Student: The binder covers a surface formed by neighbouring helices and the loop between them, with hydrophobic side chains lying among charged ones. The target is a DUF86 domain-containing protein, and the binder is a 64-residue minibinder.

Target sequence: MIDRERILSRIDHLQQYLRDLSTIVPPTFEAYQGVEKRRACERLLQLAIEAMTDICGILVAGSRLGLPAEALDMFEKLREAAVITPETVTTLRRMRGFRNILVHEYTQVDDQIVYHIASERLGDFEVFIREVLEHLADP

Starting binder: SSESLAIQYDYFIDTAETVGEYKKVAARIEGNLNKLNPKNRKRLGKALEKQEKKVVKKELKEAQ

Predicted complex (target, then binder):
Amino acid sequence: MIDRERILSRIDHLQQYLRDLSTIVPPTFEAYQGVEKRRACERLLQLAIEAMTDICGILVAGSRLGLPAEALDMFEKLREAAVITPETVTTLRRMRGFRNILVHEYTQVDDQIVYHIASERLGDFEVFIREVLEHLADP
Amino acid sequence: SSESLAIQYDYFIDTAETVGEYKKVAARIEGNLNKLNPKNRKRLGKALEKQEKKVVKKELKEAQ
Repeated sequence: MIDRERILSRIDHLQQYLRDLSTIVPPTFEAYQGVEKRRACERLLQLAIEAMTDICGILVAGSRLGLPAEALDMFEKLREAAVITPETVTTLRRMRGFRNILVHEYTQVDDQIVYHIASERLGDFEVFIREVLEHLADP
Repeated sequence: SSESLAIQYDYFIDTAETVGEYKKVAARIEGNLNKLNPKNRKRLGKALEKQEKKVVKKELKEAQ
């Protein structure tokens, strides 16, 4: 059984992280390079990506799609079940790889990609949210 | 590391949806080639070529 209440709670958190990002991201890369903006955007992106992977895990467990051996298996299981599109799988894999850099290799983070994602790519999270909500409405 | 940077550049390339965005990504990668091993340089070069064709095709279609 899909835990709808937990998924909706995670979506609310994700949406708040996106609103916070939209509020704090400055209009130029030059203005972004201050330590406060960089750390805030990095942390909010990490939390947003983690919320997405949490939602995916709840969906896989609730849909009885089998236990994924790795996070990659999780995304593919959801694509096979038509919960998310192939395009969204590609996005999620990129985001997870990026999140791992933010958490485990933070000195290797390229600030231009963080700024690009925070300023131009937040819509990718909205596409994911829409696909999940559509699945919950018509499984 | 070369692999960490290549992972980030994969994402950067995939999300460059205009010719202007593509040029910024390509310039950034070219400016950091010395941080990439030969395998990753070759792989990213192919990814850049693919993305360039995609954004140029999109721009030509939108200019109709």

Tutor: The binder meets that surface mostly through its first helix. Every structure here, and every verdict on whether binding rises, falls or holds, is computed rather than measured. Each variant is compared with the working design, the best one so far.

Student: Good or bad for binding: Y11->E?

Tutor: Very bad, by the prediction. In the binder's first helix, Y11 rests against the target's R94, M95, F98 and I117. Glutamate brings a charge to this largely hydrophobic patch, which may be why the variant has no reliable bound structure.

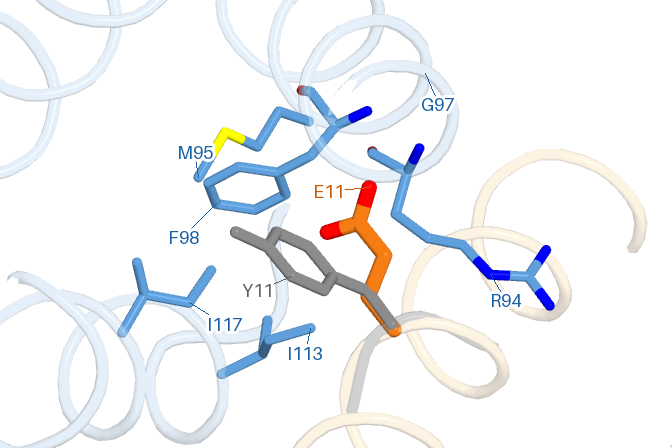
Y11->E laid onto the earlier design's pose, with the old side chain gray, the new one orange, and target residues including M95, F98 and I117 blue. The close-ups each come from a single predicted structure, whose polar contacts are dashed; the text counts only contacts that most of the models share.

Student: Is binding lost with Y9->R?

Tutor: Yes, predicted binding declines steeply. Y9, also in the first helix, hydrogen-bonds to the target's D110. Arginine might seem a natural partner for aspartate, but this variant cannot be placed with confidence, so there are no new contacts to explain the drop.

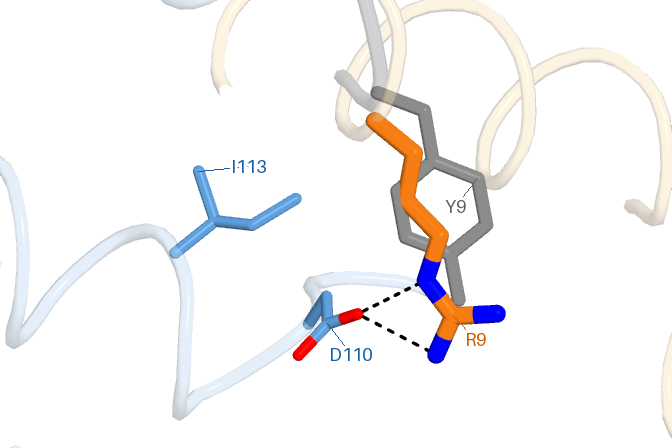
Y9->R beside the target's D110 and I113.

Student: Does F12->K improve binding, or is it a liability?

Tutor: It's a severe liability in the model. The binder's F12 lies against the target's I113 and H116, and with lysine no dependable complex emerges. A flexible, charged chain probably covers that surface poorly.

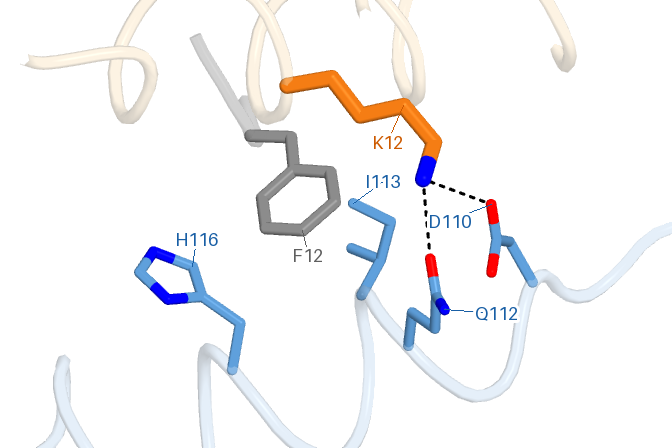
F12->K with the target's I113 and H116.

Student: I7->N: keep or toss, binding-wise?

Tutor: Toss; computed binding worsens greatly. The binder's I7 sits over the target's G97, where the lack of a side chain leaves room for a nonpolar group to approach the helix. Polar asparagine likely suits that spot badly, and the binder's placement becomes uncertain.

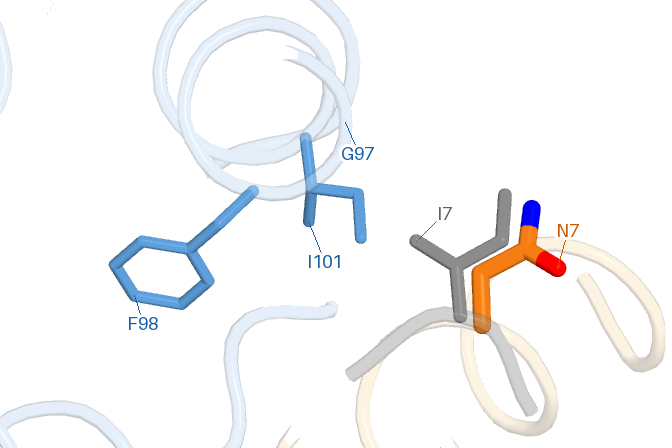
I7->N near the target's G97, F98 and I101.

Student: Tell me if D14->S compromises binding.

Tutor: It doesn't; it is predicted to strengthen it greatly, and S14 enters the working design. D14 in the first helix forms a salt bridge with the target's R94, whereas serine simply nestles against it. Elsewhere, the binder's R28 gains a hydrogen bond to the target's Q112, while its Q8, Y9 and D10 lose some contact. The contacts don't readily explain so large a gain, though a smaller, neutral residue may fit better beside R94.

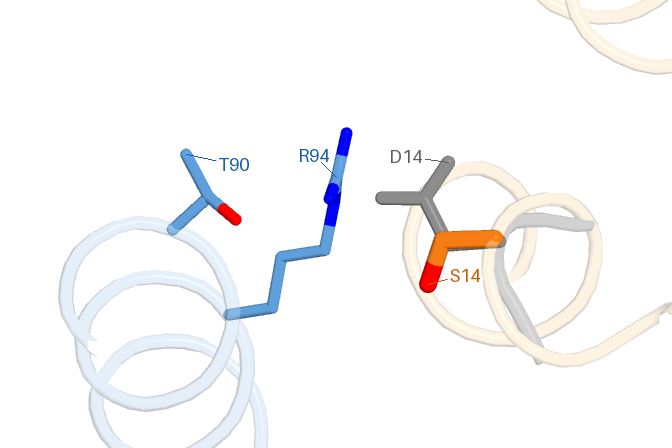
D14->S with the target's T90 and R94.

Student: Is R28->H good or bad for binding?

Tutor: Good, as modelled, so H28 is carried forward too. From the binder's second helix, arginine makes a salt bridge to the target's D110 and a hydrogen bond to Q112. Histidine hydrogen-bonds to D110 and lies against both residues, so a compact ring's fit may outweigh the charge pairing.

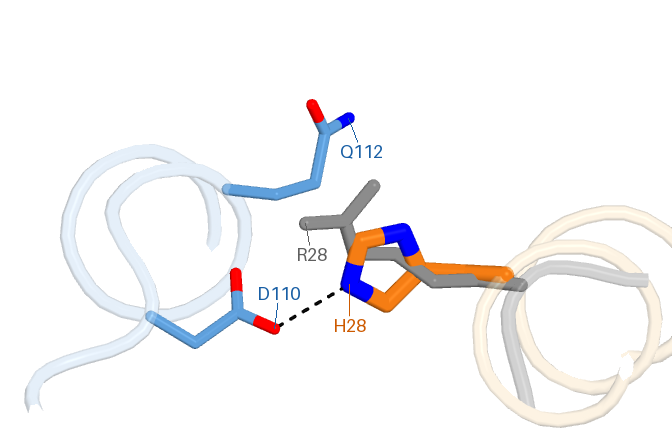
R28->H beside the target's D110 and Q112.

Student: Is binding lost with L5->R and Y11->R together?

Tutor: Yes, it is expected to fall sharply. The binder's L5 only grazes the target's Q108, while Y11 occupies the patch around M95 and F98. No trustworthy complex results. Losing the tyrosine is the likelier cause, but the pair doesn't separate the two edits.

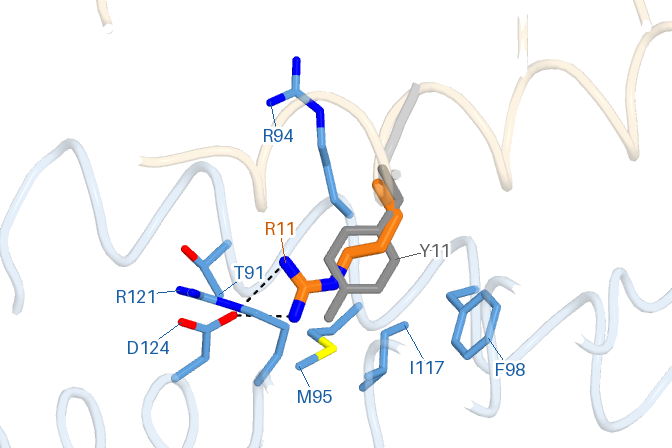
Y11->R among the target's R94, M95, F98 and I117.

Student: Does Y11->R with F12->Y improve binding, or is it a liability?

Tutor: It's a major predicted liability. The original rings cover the target's M95, F98, I113 and I117 between them, and the variant finds no convincing position. Arginine in that hydrophobic area is again suspect, and the effect of F12->Y alone stays unknown.

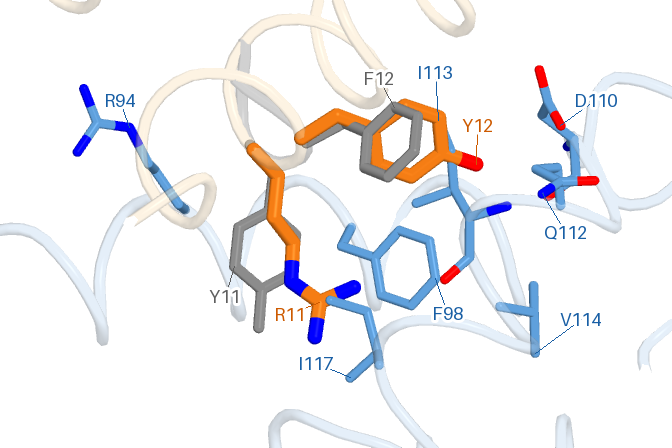
F12->Y and Y11->R laid onto the earlier design's pose, near the target's F98, I113 and I117.

Student: Keep or toss D10->E?

Tutor: Either. Modelled binding is about the same, so the working design retains D10. Both acids reach from the first helix to form a salt bridge with the target's R94, and the binder's S14 loses its contact with that arginine at no evident cost.

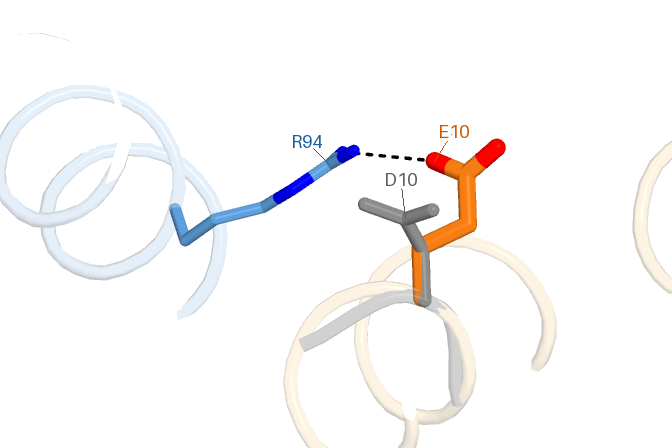
D10->E next to the target's R94.

Student: Tell me if Y11->W compromises binding.

Tutor: Yes, predicted binding is badly compromised. Tryptophan touches the same target residues as tyrosine, R94, M95, F98 and I117, and the binder's S4 and S14 even gain contacts. None of that explains the loss; perhaps the larger ring fits the site less well.

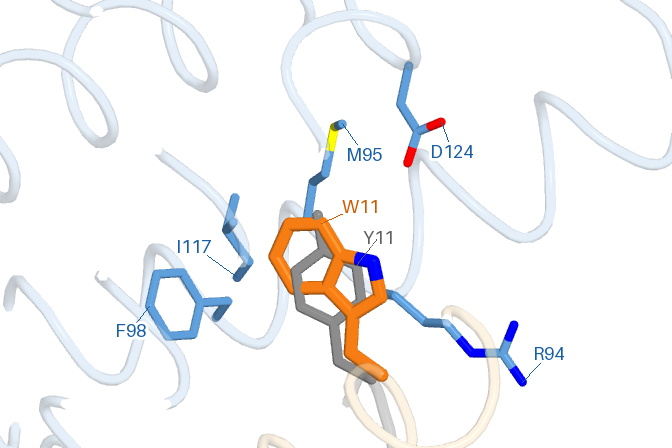
Y11->W with the target's R94, M95, F98 and I117.

Student: Good or bad for binding: Q51->Y plus K53->A?

Tutor: Bad, according to the prediction. Both sit in the binder's third helix, with no lasting hold on the target. The new tyrosine just brushes the target's R94 and the alanine makes no steady contact, so the interface offers little explanation.

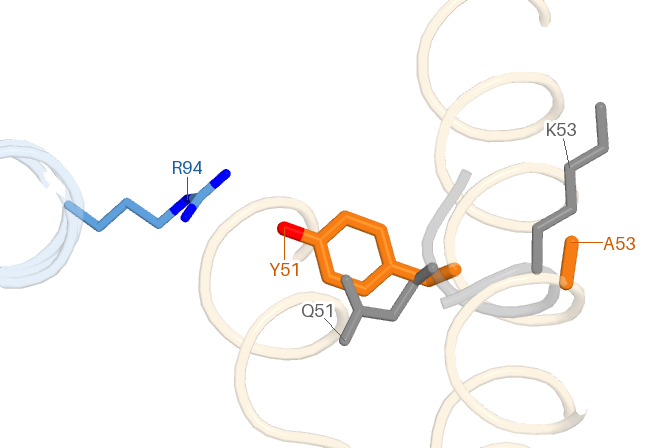
Q51->Y and K53->A, shown with the target's R94.

Student: Is binding lost with Y11->D and T15->H?

Tutor: Yes, computed binding drops a long way. Besides Y11's hydrophobic packing, the working design has T15 hydrogen-bonding to the target's H116 and, through backbone, to R121. The variant has no reliable bound arrangement. Aspartate plausibly shares glutamate's problem at position 11, though T15->H could contribute.

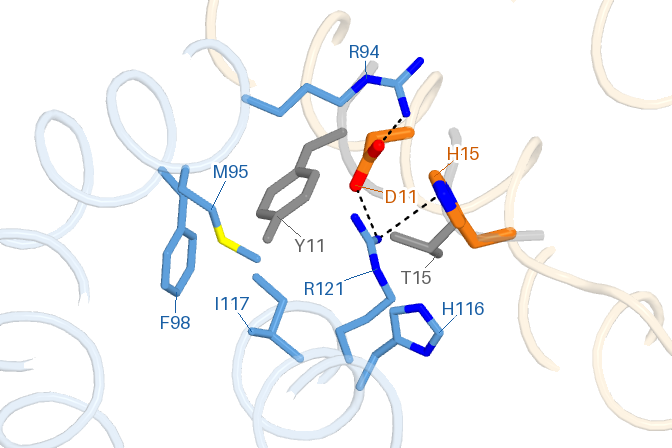
Y11->D and T15->H near the target's F98, H116, I117 and R121.

Student: On the current working design, does Y9->R improve binding, or is it a liability?

Tutor: It's still a large liability in the model. Here Y9 leans on the target's I113. Arginine forms a salt bridge with D110 instead, and the binder's H28 stops packing against that aspartate. The charge pair apparently cannot replace what the ring provides.

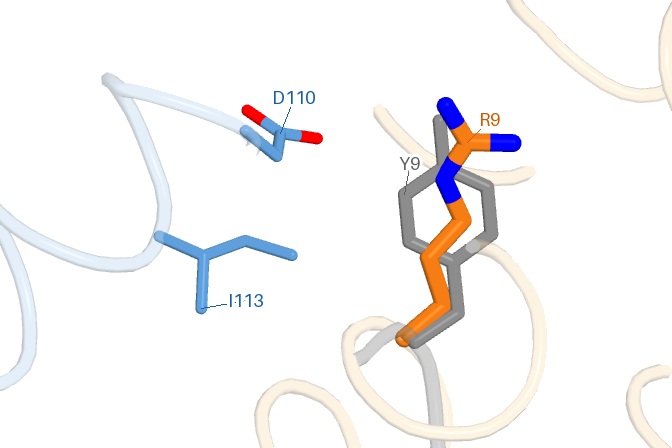
Y9->R with the target's D110 and I113.

Student: F12->L: keep or toss, binding-wise?

Tutor: Toss; expected binding is much worse. Leucine still reaches the target's I113 and H116, and the binder's S4 and Q8 gain packing, though H28 loses its packing on D110. With lysine also unfavorable, this suggests that the broad, flat ring matters beyond hydrophobicity alone.

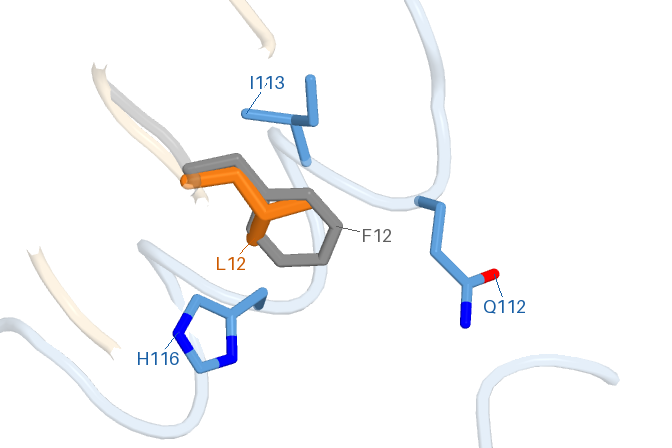
F12->L beside the target's Q112, I113 and H116.

Student: Tell me whether D10->P compromises binding.

Tutor: Yes, severely, as predicted. The salt bridge to the target's R94 gives way to a faint touch, and the binder's S4 loses a hydrogen bond to E105, although S14 gains one to R94. Proline lacks the backbone hydrogen that a helix needs, so it probably distorts the main binding helix.

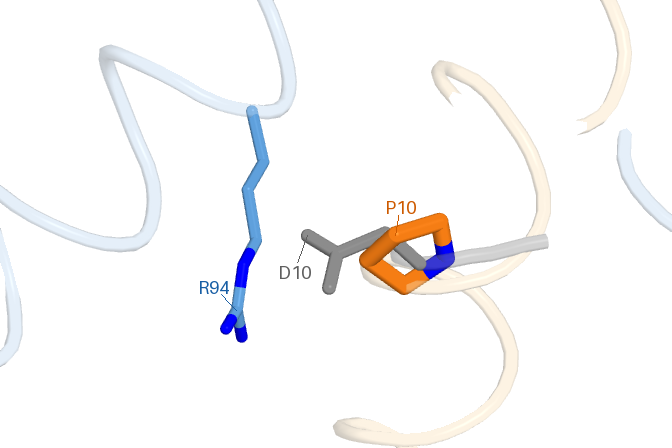
D10->P next to the target's R94.

Student: Is L5->Y with K53->A good or bad for binding?

Tutor: Good, in the computed result, and both edits join the working design. Where leucine in the first helix hardly reaches the target's Q108, tyrosine settles against that loop residue. Position 53 has no steady target contact before or after. The added packing is a plausible reason, but neither edit is tested alone.

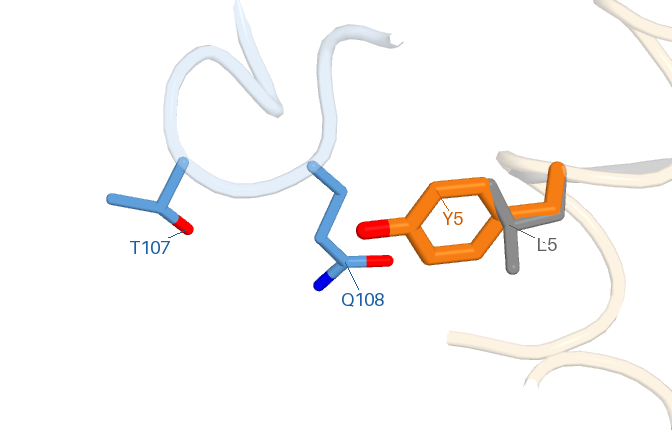
L5->Y near the target's T107 and Q108.

Student: Is binding lost with Y5->R and Y11->M?

Tutor: Yes, modelled binding declines heavily. Arginine trades packing on the target's Q108 for a salt bridge with D110, while methionine keeps Y11's neighbours. The binder also loses Y9's hydrogen bond to D110 and its own D10's salt bridge to R94, despite gains at S4 and S14. Removing either ring could be responsible.

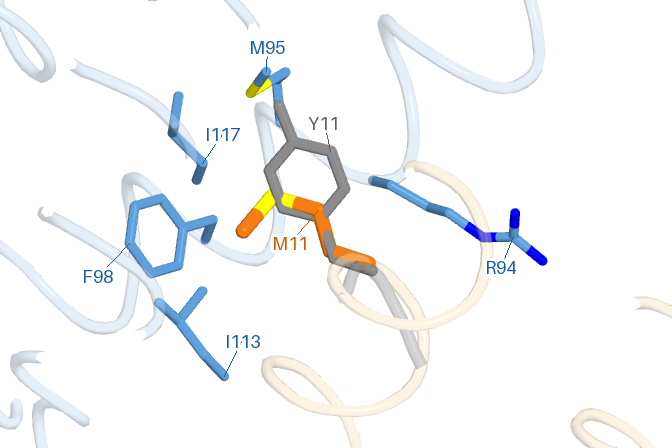
Y11->M among the target's R94, M95, F98 and I117.

Student: Does D10->L improve binding, or is it a liability?

Tutor: Neither; it's predicted to be about neutral, and D10 stays. Leucine gives up the salt bridge and scarcely meets the target's R94, and the binder's S14 loses its contact there too. The bridge therefore seems dispensable, which supports a backbone explanation for proline's effect.

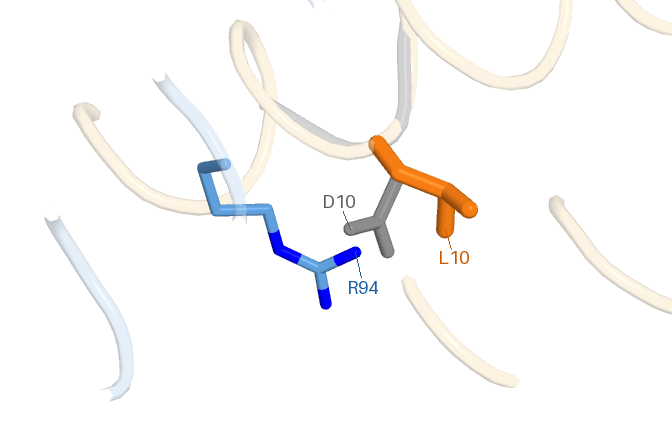
D10->L beside the target's R94.

Student: S4->A: keep or toss?

Tutor: Either. Computed binding is essentially unaffected, so S4 remains. Near the start of the first helix, serine lies against the target's Q108, and alanine touches both Q108 and E105. The hydroxyl appears to add little.

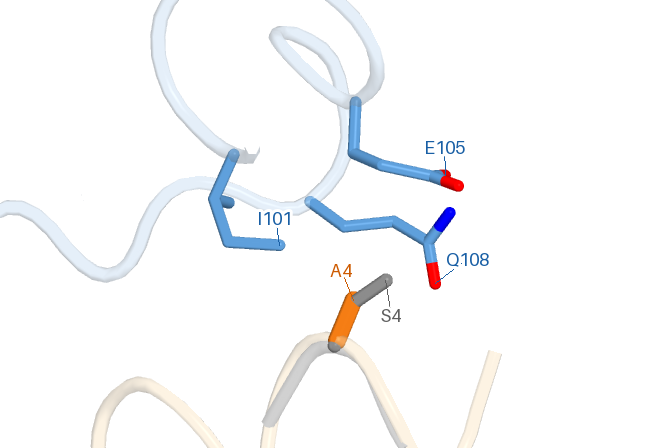
S4->A with the target's I101, E105 and Q108.

Student: Which design comes out best overall?

Tutor: The one carrying L5->Y, D14->S, R28->H and K53->A. It is predicted to bind far better than the start, and its interface is modelled with confidence.

Final binder: SSESYAIQYDYFISTAETVGEYKKVAAHIEGNLNKLNPKNRKRLGKALEKQEAKVVKKELKEAQ

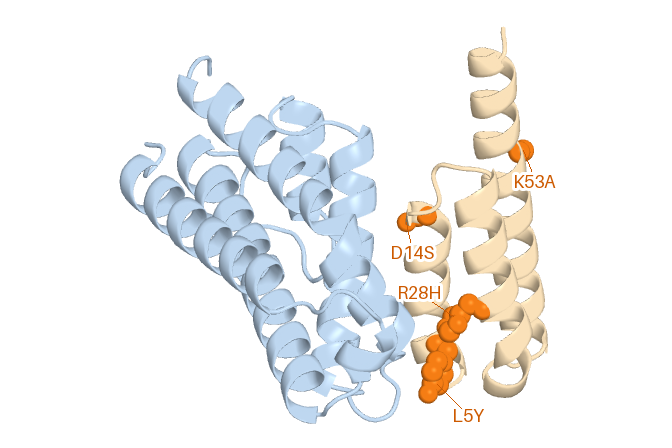
The whole final complex, with the target pale blue, the binder pale orange, and side chains that differ from the start as orange spheres.

Student: What does this target want from a binder?

Tutor: The predictions favor an unbroken helix presenting well-fitted rings: Y11 against the target's M95, F98 and I117, F12 against I113 and H116, and Y9 against I113 and D110. Beside them, nonpolar I7 covers the target's G97 and I101. The binder's Q8 hydrogen-bonds to the target's loop backbone and T15 to H116, though neither is tested alone.

Around that core, they favor small, neutral serine at binder position 14, histidine at 28, and possibly tyrosine at 5. Position 4 accepts alanine, and position 10 accepts glutamate or leucine. They argue against proline at 10, asparagine at 7, and charges in place of the central rings, and even against tryptophan at 11 or leucine at 12. On this surface, close fit appears to do more for predicted binding than extra salt bridges.